Fitting a nanobody to a cyanobacterial YkuD domain

The target, a YkuD domain-containing protein from an unclassified cyanobacterium, poses a problem of mixed chemistry. Its site combines strands bearing greasy and charged side chains with loops that offer polar groups and bare backbone. A binder has to cover the greasy parts without stranding polar atoms away from water.

The target sequence: MGMSYMLTFFMDLRPSNTLLEGRMILTKNGELIDIYRATSGSVGNQDRDDTDSKGRGAIPATMEVGLKNYWVETKAIPMPNKKGIEGNFYAIKPFTVSVGGVQRGDFGVHADANVPGSAGCIVLPPDGNGWKVFQERMRDISKEGVGRVPLQVVYW

The starting nanobody: EVQLVESGGGLVQPGGSLRLSCTASGMIFRILQMGWYRQAPGNQRELAATIFTGDETNYADSVKGRFTISRDKNTVYLQMNSLKPEDTAVYYCHLLYLDRSLNAEPYWGQGTQVTVSS

Modelled complex:
Amino acid sequence: MGMSYMLTFFMDLRPSNTLLEGRMILTKNGELIDIYRATSGSVGNQDRDDTDSKGRGAIPATMEVGLKNYWVETKAIPMPNKKGIEGNFYAIKPFTVSVGGVQRGDFGVHADANVPGSAGCIVLPPDGNGWKVFQERMRDISKEGVGRVPLQVVYW
Amino acid sequence: EVQLVESGGGLVQPGGSLRLSCTASGMIFRILQMGWYRQAPGNQRELAATIFTGDETNYADSVKGRFTISRDKNTVYLQMNSLKPEDTAVYYCHLLYLDRSLNAEPYWGQGTQVTVSS
Repeated sequence: MGMSYMLTFFMDLRPSNTLLEGRMILTKNGELIDIYRATSGSVGNQDRDDTDSKGRGAIPATMEVGLKNYWVETKAIPMPNKKGIEGNFYAIKPFTVSVGGVQRGDFGVHADANVPGSAGCIVLPPDGNGWKVFQERMRDISKEGVGRVPLQVVYW
Repeated sequence: EVQLVESGGGLVQPGGSLRLSCTASGMIFRILQMGWYRQAPGNQRELAATIFTGDETNYADSVKGRFTISRDKNTVYLQMNSLKPEDTAVYYCHLLYLDRSLNAEPYWGQGTQVTVSS
């Protein structure tokens, strides 16, 4: 109603032999709060045709899977011993989506740990303050009683 | 440089209609969101309506069902029907866009007065 948060993740998907990087922004009532460096998918699997590549490609665009929006849960799931996450995980819903006849899911937002990129999660680089600030914002939003934030995923 | 050109405000009787428009131009790589916010004297600026890049819309409860936001390329429209005196405010066009470096930038219009009075 009056306090409407939104996350938007965007990236220019293209063939590349290096990790592509996009951005994720947080808005409140349409006004910009934060911008974060972010990526999804793994090296060599970040082309527009890779969003149906289970375990490798970027999280499918919101429109590609027929969703109004994804949702990011604002309360972290601590996974300190989970390889590839090693810290907080913010689940993305719905748990499973279909793209090009392929089921994909188990997406979340977390830090880009040991291997650059992800199997589809939206990951923020560990260097700089972006991951720290994102976690602070999610904690603050959760304390306001907001359990989930809509997420739009847009590719060009 | 980015520019917003707003039009469509004015004086109207209760129950009347107005159509606002706002066209964005300049060095814009991608438009993320456009919309209108309004501010009555002595009040904080509040959301009226926004339209996101996927054509998703969001409305304040106070205008839902009476206002319709739409977009054609770089122009956003607000059709305001069944206007009430409490809709009296300055309406500001808001643009959130990407530059070529993928920095997100907000930009505000100069505002257009809407007055609903007998």

Numbering runs sequentially along each chain, with no antibody scheme applied. Every structure and effect here comes from comparing computed models, and none is measured. Each variant is built on the baseline, the best design up to that point.

1. Q: In CDR3, Leu98 rests on the target's Phe10 and Trp156. How is predicted binding affected by changing leucine 98 to phenylalanine? A: It isn't, really. The ring keeps both partners and also reaches target Ile25, so this patch seems to accept either hydrophobe. Leucine stays.

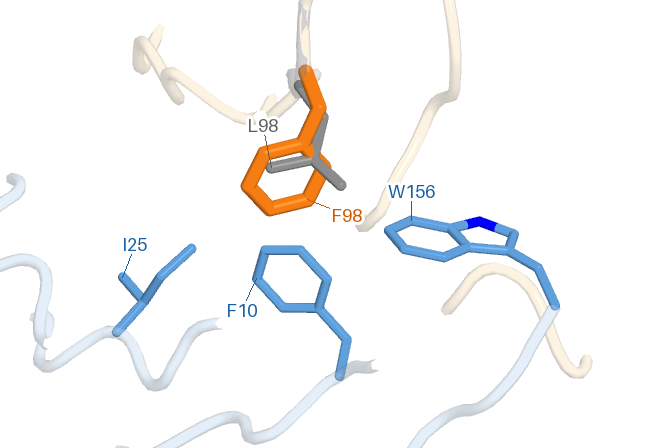
Leucine 98 to phenylalanine beside target Phe10, Ile25 and Trp156, with the old side chain gray, the new one orange and target residues blue. Dashes in these pictures mark polar contacts in a single prediction; only those that persist from model to model count as bonds in the text.

2. Q: Gln33 in CDR1 lies against target Gly30 and hydrogen-bonds to its backbone. Does glutamine 33 to asparagine strengthen, weaken or preserve binding? A: It strengthens it, by the computed estimate. Both interactions survive, and the binder's Leu32 gains contact with target Ile25. An amide one carbon shorter may let the surfaces settle closer. This becomes the baseline.

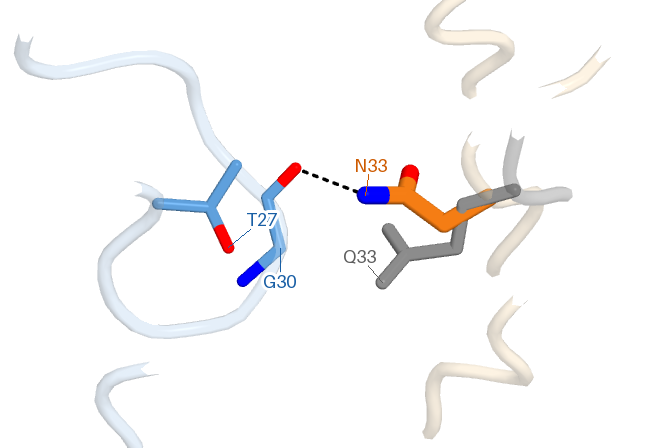
Glutamine 33 to asparagine, with target Thr27 and Gly30.

3. Q: Asn33 now holds that bond to target Gly30. In which direction does asparagine 33 to glutamate push predicted binding? A: Steeply downward, and no reliable binding arrangement emerges. Glutamate is longer, charged and normally unable to donate a hydrogen bond, probably a poor match for this stretch of backbone. Asparagine stays.

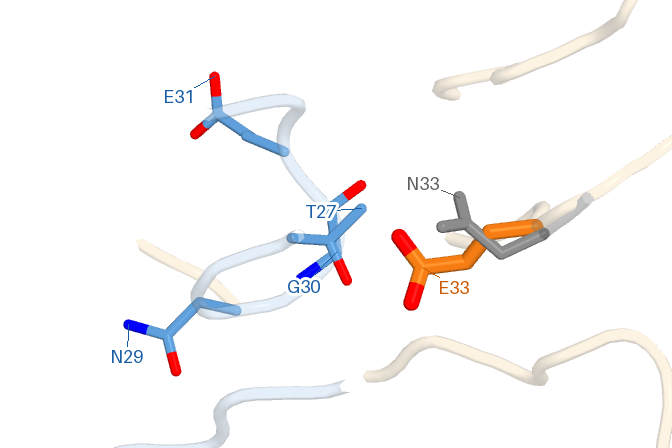
Asparagine 33 to glutamate, overlaid on the baseline's pose, with target Thr27, Asn29, Gly30 and Glu31.

4. Q: The binder's Arg30 (CDR1) leans on target Trp156, and its Leu102 (CDR3) on target Phe10 and Arg23. How do arginine 30 to tyrosine and leucine 102 to isoleucine together alter the interaction? A: The modelled interaction is greatly diminished. The binder shifts, placing Tyr30 on target Val154 and Ile102 on target Arg23 and Trp156, while its Leu98 loses that tryptophan. Either substitution could be responsible, and neither is kept.

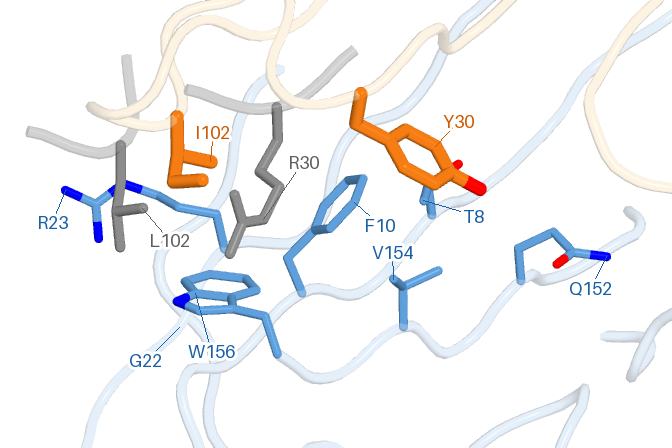
Arginine 30 to tyrosine and leucine 102 to isoleucine, with target Phe10, Arg23, Val154 and Trp156 among the residues drawn.

5. Q: Glu56 in CDR2 touches target Met6, forms a salt bridge with Lys68 and hydrogen-bonds to Asn69. What does glutamate 56 to glutamine do? A: It boosts predicted binding. Yet Gln56 only brushes those residues and target Gln152, so the contacts don't explain the gain. Perhaps a neutral amide costs less to pull from water than a carboxylate. Glutamine joins the baseline.

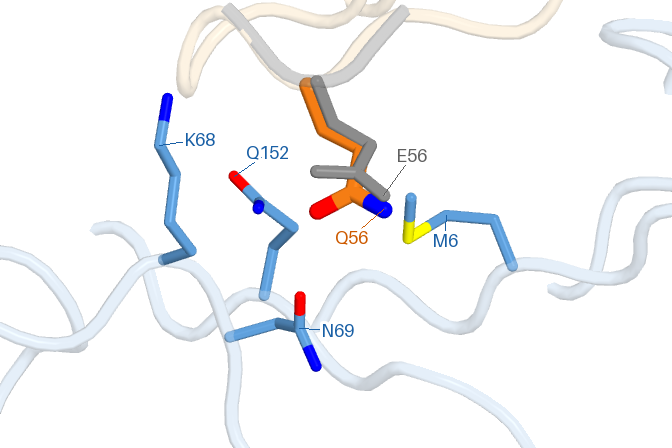
Glutamate 56 to glutamine, with target Met6, Lys68, Asn69 and Gln152.

6. Q: In CDR2, Thr50 grazes target Asn29 and Gly30, while Thr53 sits on target Trp156. What is the net effect of threonine 50 to aspartate plus threonine 53 to glutamate? A: A large net loss in predicted binding. The nanobody docks differently, with Glu53 against target Leu32 and Asp50 lacking a stable partner. Burying the added charge may be costly, though the substitutions can't be judged separately. Both threonines stay.

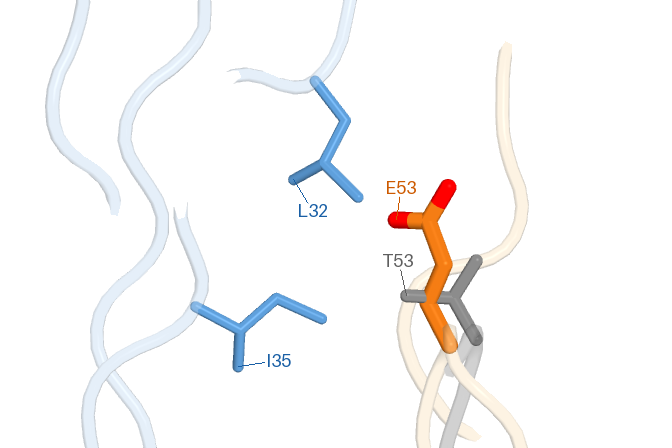
Threonine 53 to glutamate, with the baseline binder overlaid on the variant's pose, beside target Leu32 and Ile35.

7. Q: The binder's Arg30 contacts target Trp156, and its Gln56 lightly touches the target around Lys68. How is binding affected by arginine 30 to leucine with glutamine 56 to asparagine? A: Negatively, in the prediction. Leu30 only skims target Val154, and Asn56 settles against Lys68. CDR3 also loses contacts with target Trp156, Arg23 and Leu32, which may account for the decline. The baseline stands.

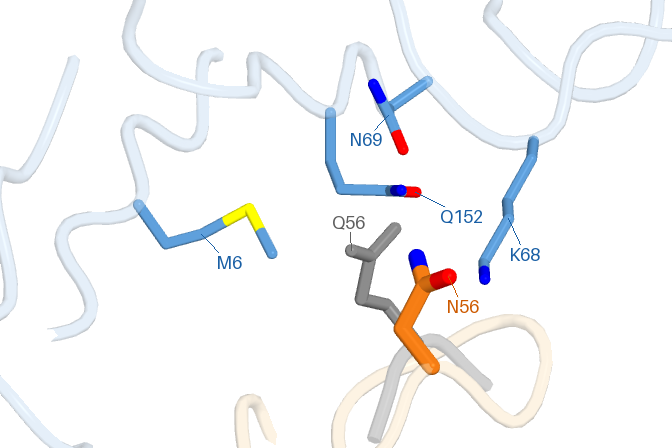
Glutamine 56 to asparagine, with target Met6, Lys68, Asn69 and Gln152.

8. Q: Leu96 in CDR3 meets the target's Leu32. Is leucine 96 to tyrosine expected to strengthen, weaken or preserve binding? A: It weakens it severely, by this estimate, leaving no trustworthy pose. A long, rigid phenol may simply not fit where the two leucines meet. Leucine stays.

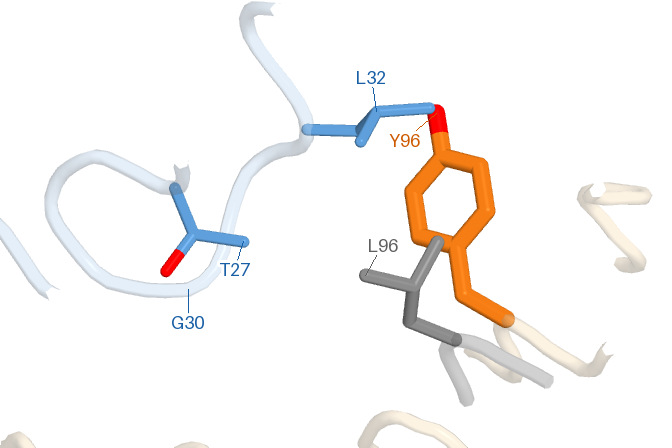
Leucine 96 to tyrosine, with target Thr27, Gly30 and Leu32.

9. Q: The binder's Asn33 bonds to target Gly30, and Phe52 in CDR2 covers target Met6. Which way do asparagine 33 to lysine and phenylalanine 52 to tryptophan push predicted binding? A: Far downward, with no dependable placement on the target. Both side chains grow and one gains a charge, so crowding is plausible, but neither can be singled out. Both are dropped.

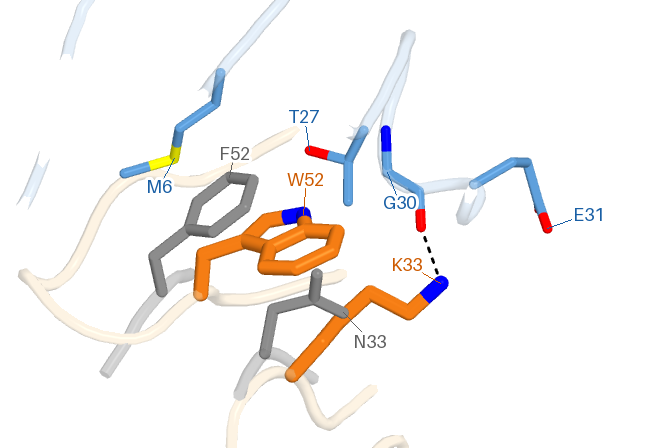
Asparagine 33 to lysine and phenylalanine 52 to tryptophan, with target Met6, Thr27, Gly30 and Glu31.

10. Q: Starting again from Phe52 on target Met6, how does phenylalanine 52 to leucine alter the interaction? A: The predicted interaction is sharply diminished. Leu52 still reaches Met6, and the binder's Phe29 even picks up target Trp156, so the contacts offer little explanation. A broad, flat group may cover this strand better than a branched one. Phenylalanine stays.

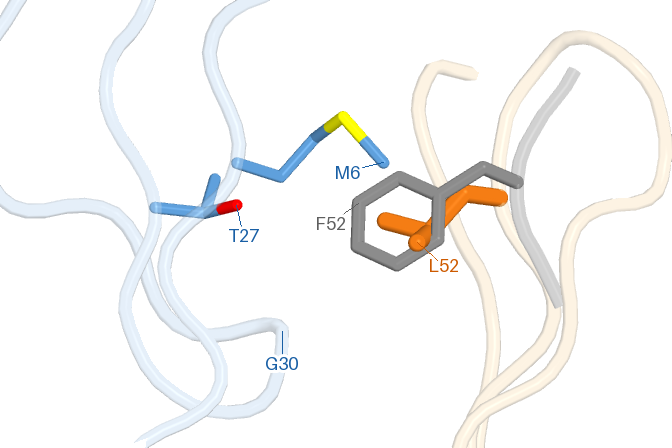
Phenylalanine 52 to leucine, with target Met6, Thr27 and Gly30.

11. Q: Asn58 in CDR2 hydrogen-bonds to target Ser4, and Ser101 in CDR3 just reaches target Arg23. Briefly, what do asparagine 58 to isoleucine and serine 101 to arginine do? A: They boost modelled binding. Ile58 lies against Ser4, Arg101 remains at the fringe near Arg23, and the binder's Gln56 gains a hydrogen bond to target Asn69. A better-seated CDR2 is one possible reason, though neither substitution is tested alone. Both enter the baseline.

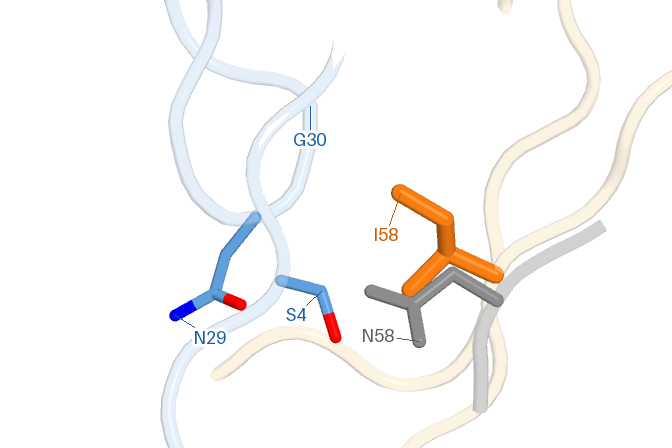
Asparagine 58 to isoleucine, with target Ser4, Asn29 and Gly30.

12. Q: Phe52 now spans target Met6 and Thr27. What is the net effect of phenylalanine 52 to arginine? A: A net loss in predicted binding. Arg52 touches target Met6 and Gln152 and hydrogen-bonds to Thr8, Asn69 and the Leu7 backbone. However, the binder's Asn33 loses its bond to target Gly30. The new bonds apparently don't repay that loss and the cost of burying a charge. The baseline is unchanged.

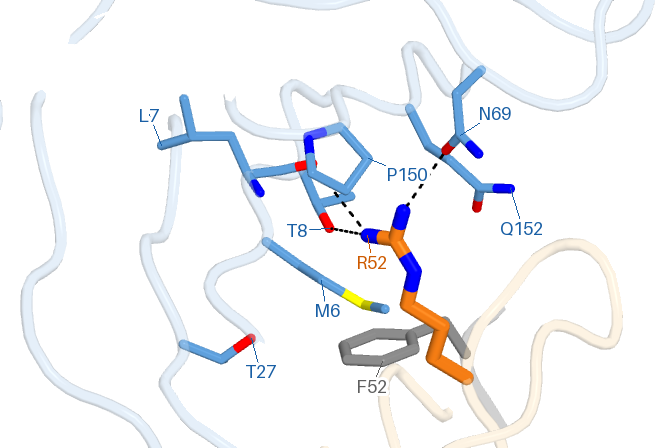
Phenylalanine 52 to arginine, with target Met6, Leu7, Thr8, Thr27, Asn69, Pro150 and Gln152.

13. Q: The baseline's Asn33 is hydrogen-bonded to the backbone of target Gly30. How is predicted binding affected by asparagine 33 to leucine? A: Negatively. Leu33 makes only glancing contact with target Thr27 and Gly30, and the binder's Leu32 loses target Ile25. Leucine is close to asparagine in size but cannot form the bond, suggesting that polarity matters here. Asparagine stays.

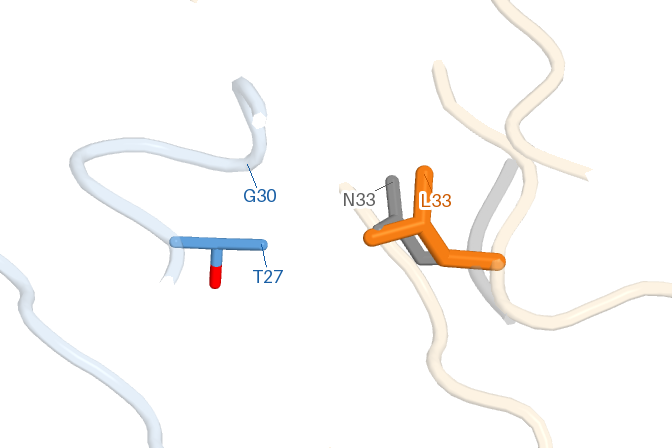
Asparagine 33 to leucine, with target Thr27 and Gly30.

14. Q: With Phe52 resting on target Met6 and Thr27, does phenylalanine 52 to tyrosine strengthen, weaken or preserve binding? A: It preserves it, by the computed estimate. Tyr52 stays on Met6 and hydrogen-bonds to Thr27, while target Phe10 trades the binder's Leu32 for its Leu102. The shared ring seems to matter more than the hydroxyl. Phenylalanine is retained.

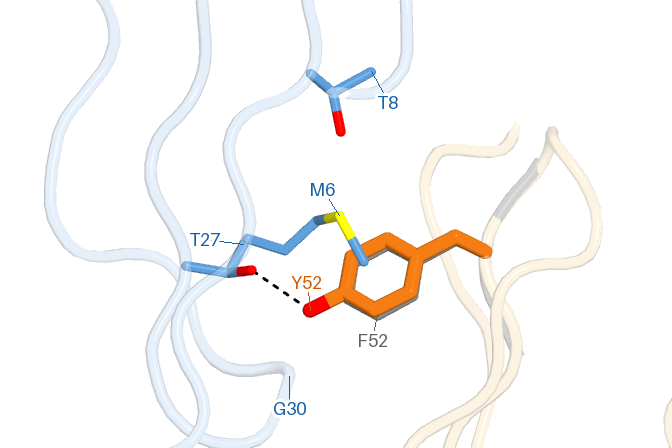
Phenylalanine 52 to tyrosine, with target Met6, Thr8, Thr27 and Gly30.

15. Q: Asn33 bonds to the backbone of target Gly30. In which direction does asparagine 33 to glutamine, restoring the starting residue, push predicted binding? A: Downward. Gln33 touches Gly30 but here makes no hydrogen bond. As in the earlier comparison, the shorter amide seems to suit the gap better, and it stays.

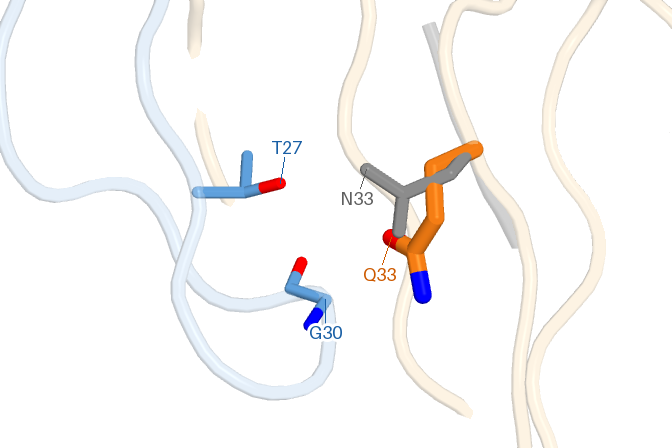
Asparagine 33 to glutamine, with target Thr27 and Gly30.

The best design overall is variant 11, which carries glutamine 33 to asparagine, glutamate 56 to glutamine, asparagine 58 to isoleucine and serine 101 to arginine. Its interface is modelled with confidence, and its predicted binding is far better than the starting nanobody's.

Its sequence: EVQLVESGGGLVQPGGSLRLSCTASGMIFRILNMGWYRQAPGNQRELAATIFTGDQTIYADSVKGRFTISRDKNTVYLQMNSLKPEDTAVYYCHLLYLDRRLNAEPYWGQGTQVTVSS

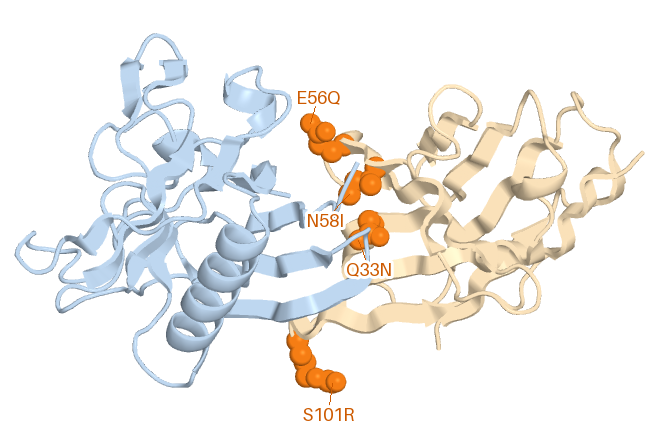
The final complex, with the target pale blue, the binder pale orange and side chains that differ from the start as orange spheres.

So what does this target want? The predictions favor a short, neutral amide at binder position 33, bonded to the backbone of target Gly30, and a phenylalanine or tyrosine at 52, over target Met6. They favor glutamine over glutamate at 56, even with target Lys68 nearby, and support Ile58 and Arg101 as a pair.

Hydrophobic contact comes from the binder's Leu32 on target Phe10 and Ile25, Leu96 on target Leu32, and leucine or phenylalanine at 98 on target Phe10 and Trp156. The binder's Arg30 and Thr53 also meet that tryptophan, and its Leu102 meets target Arg23, though these three were only changed in combinations.

The models argue against longer, charged or greasy residues at binder position 33, leucine or arginine at 52, tyrosine at 96, and acids at 50 and 53 together. Across these variants, a well-sized side chain appears to count for more than extra contacts.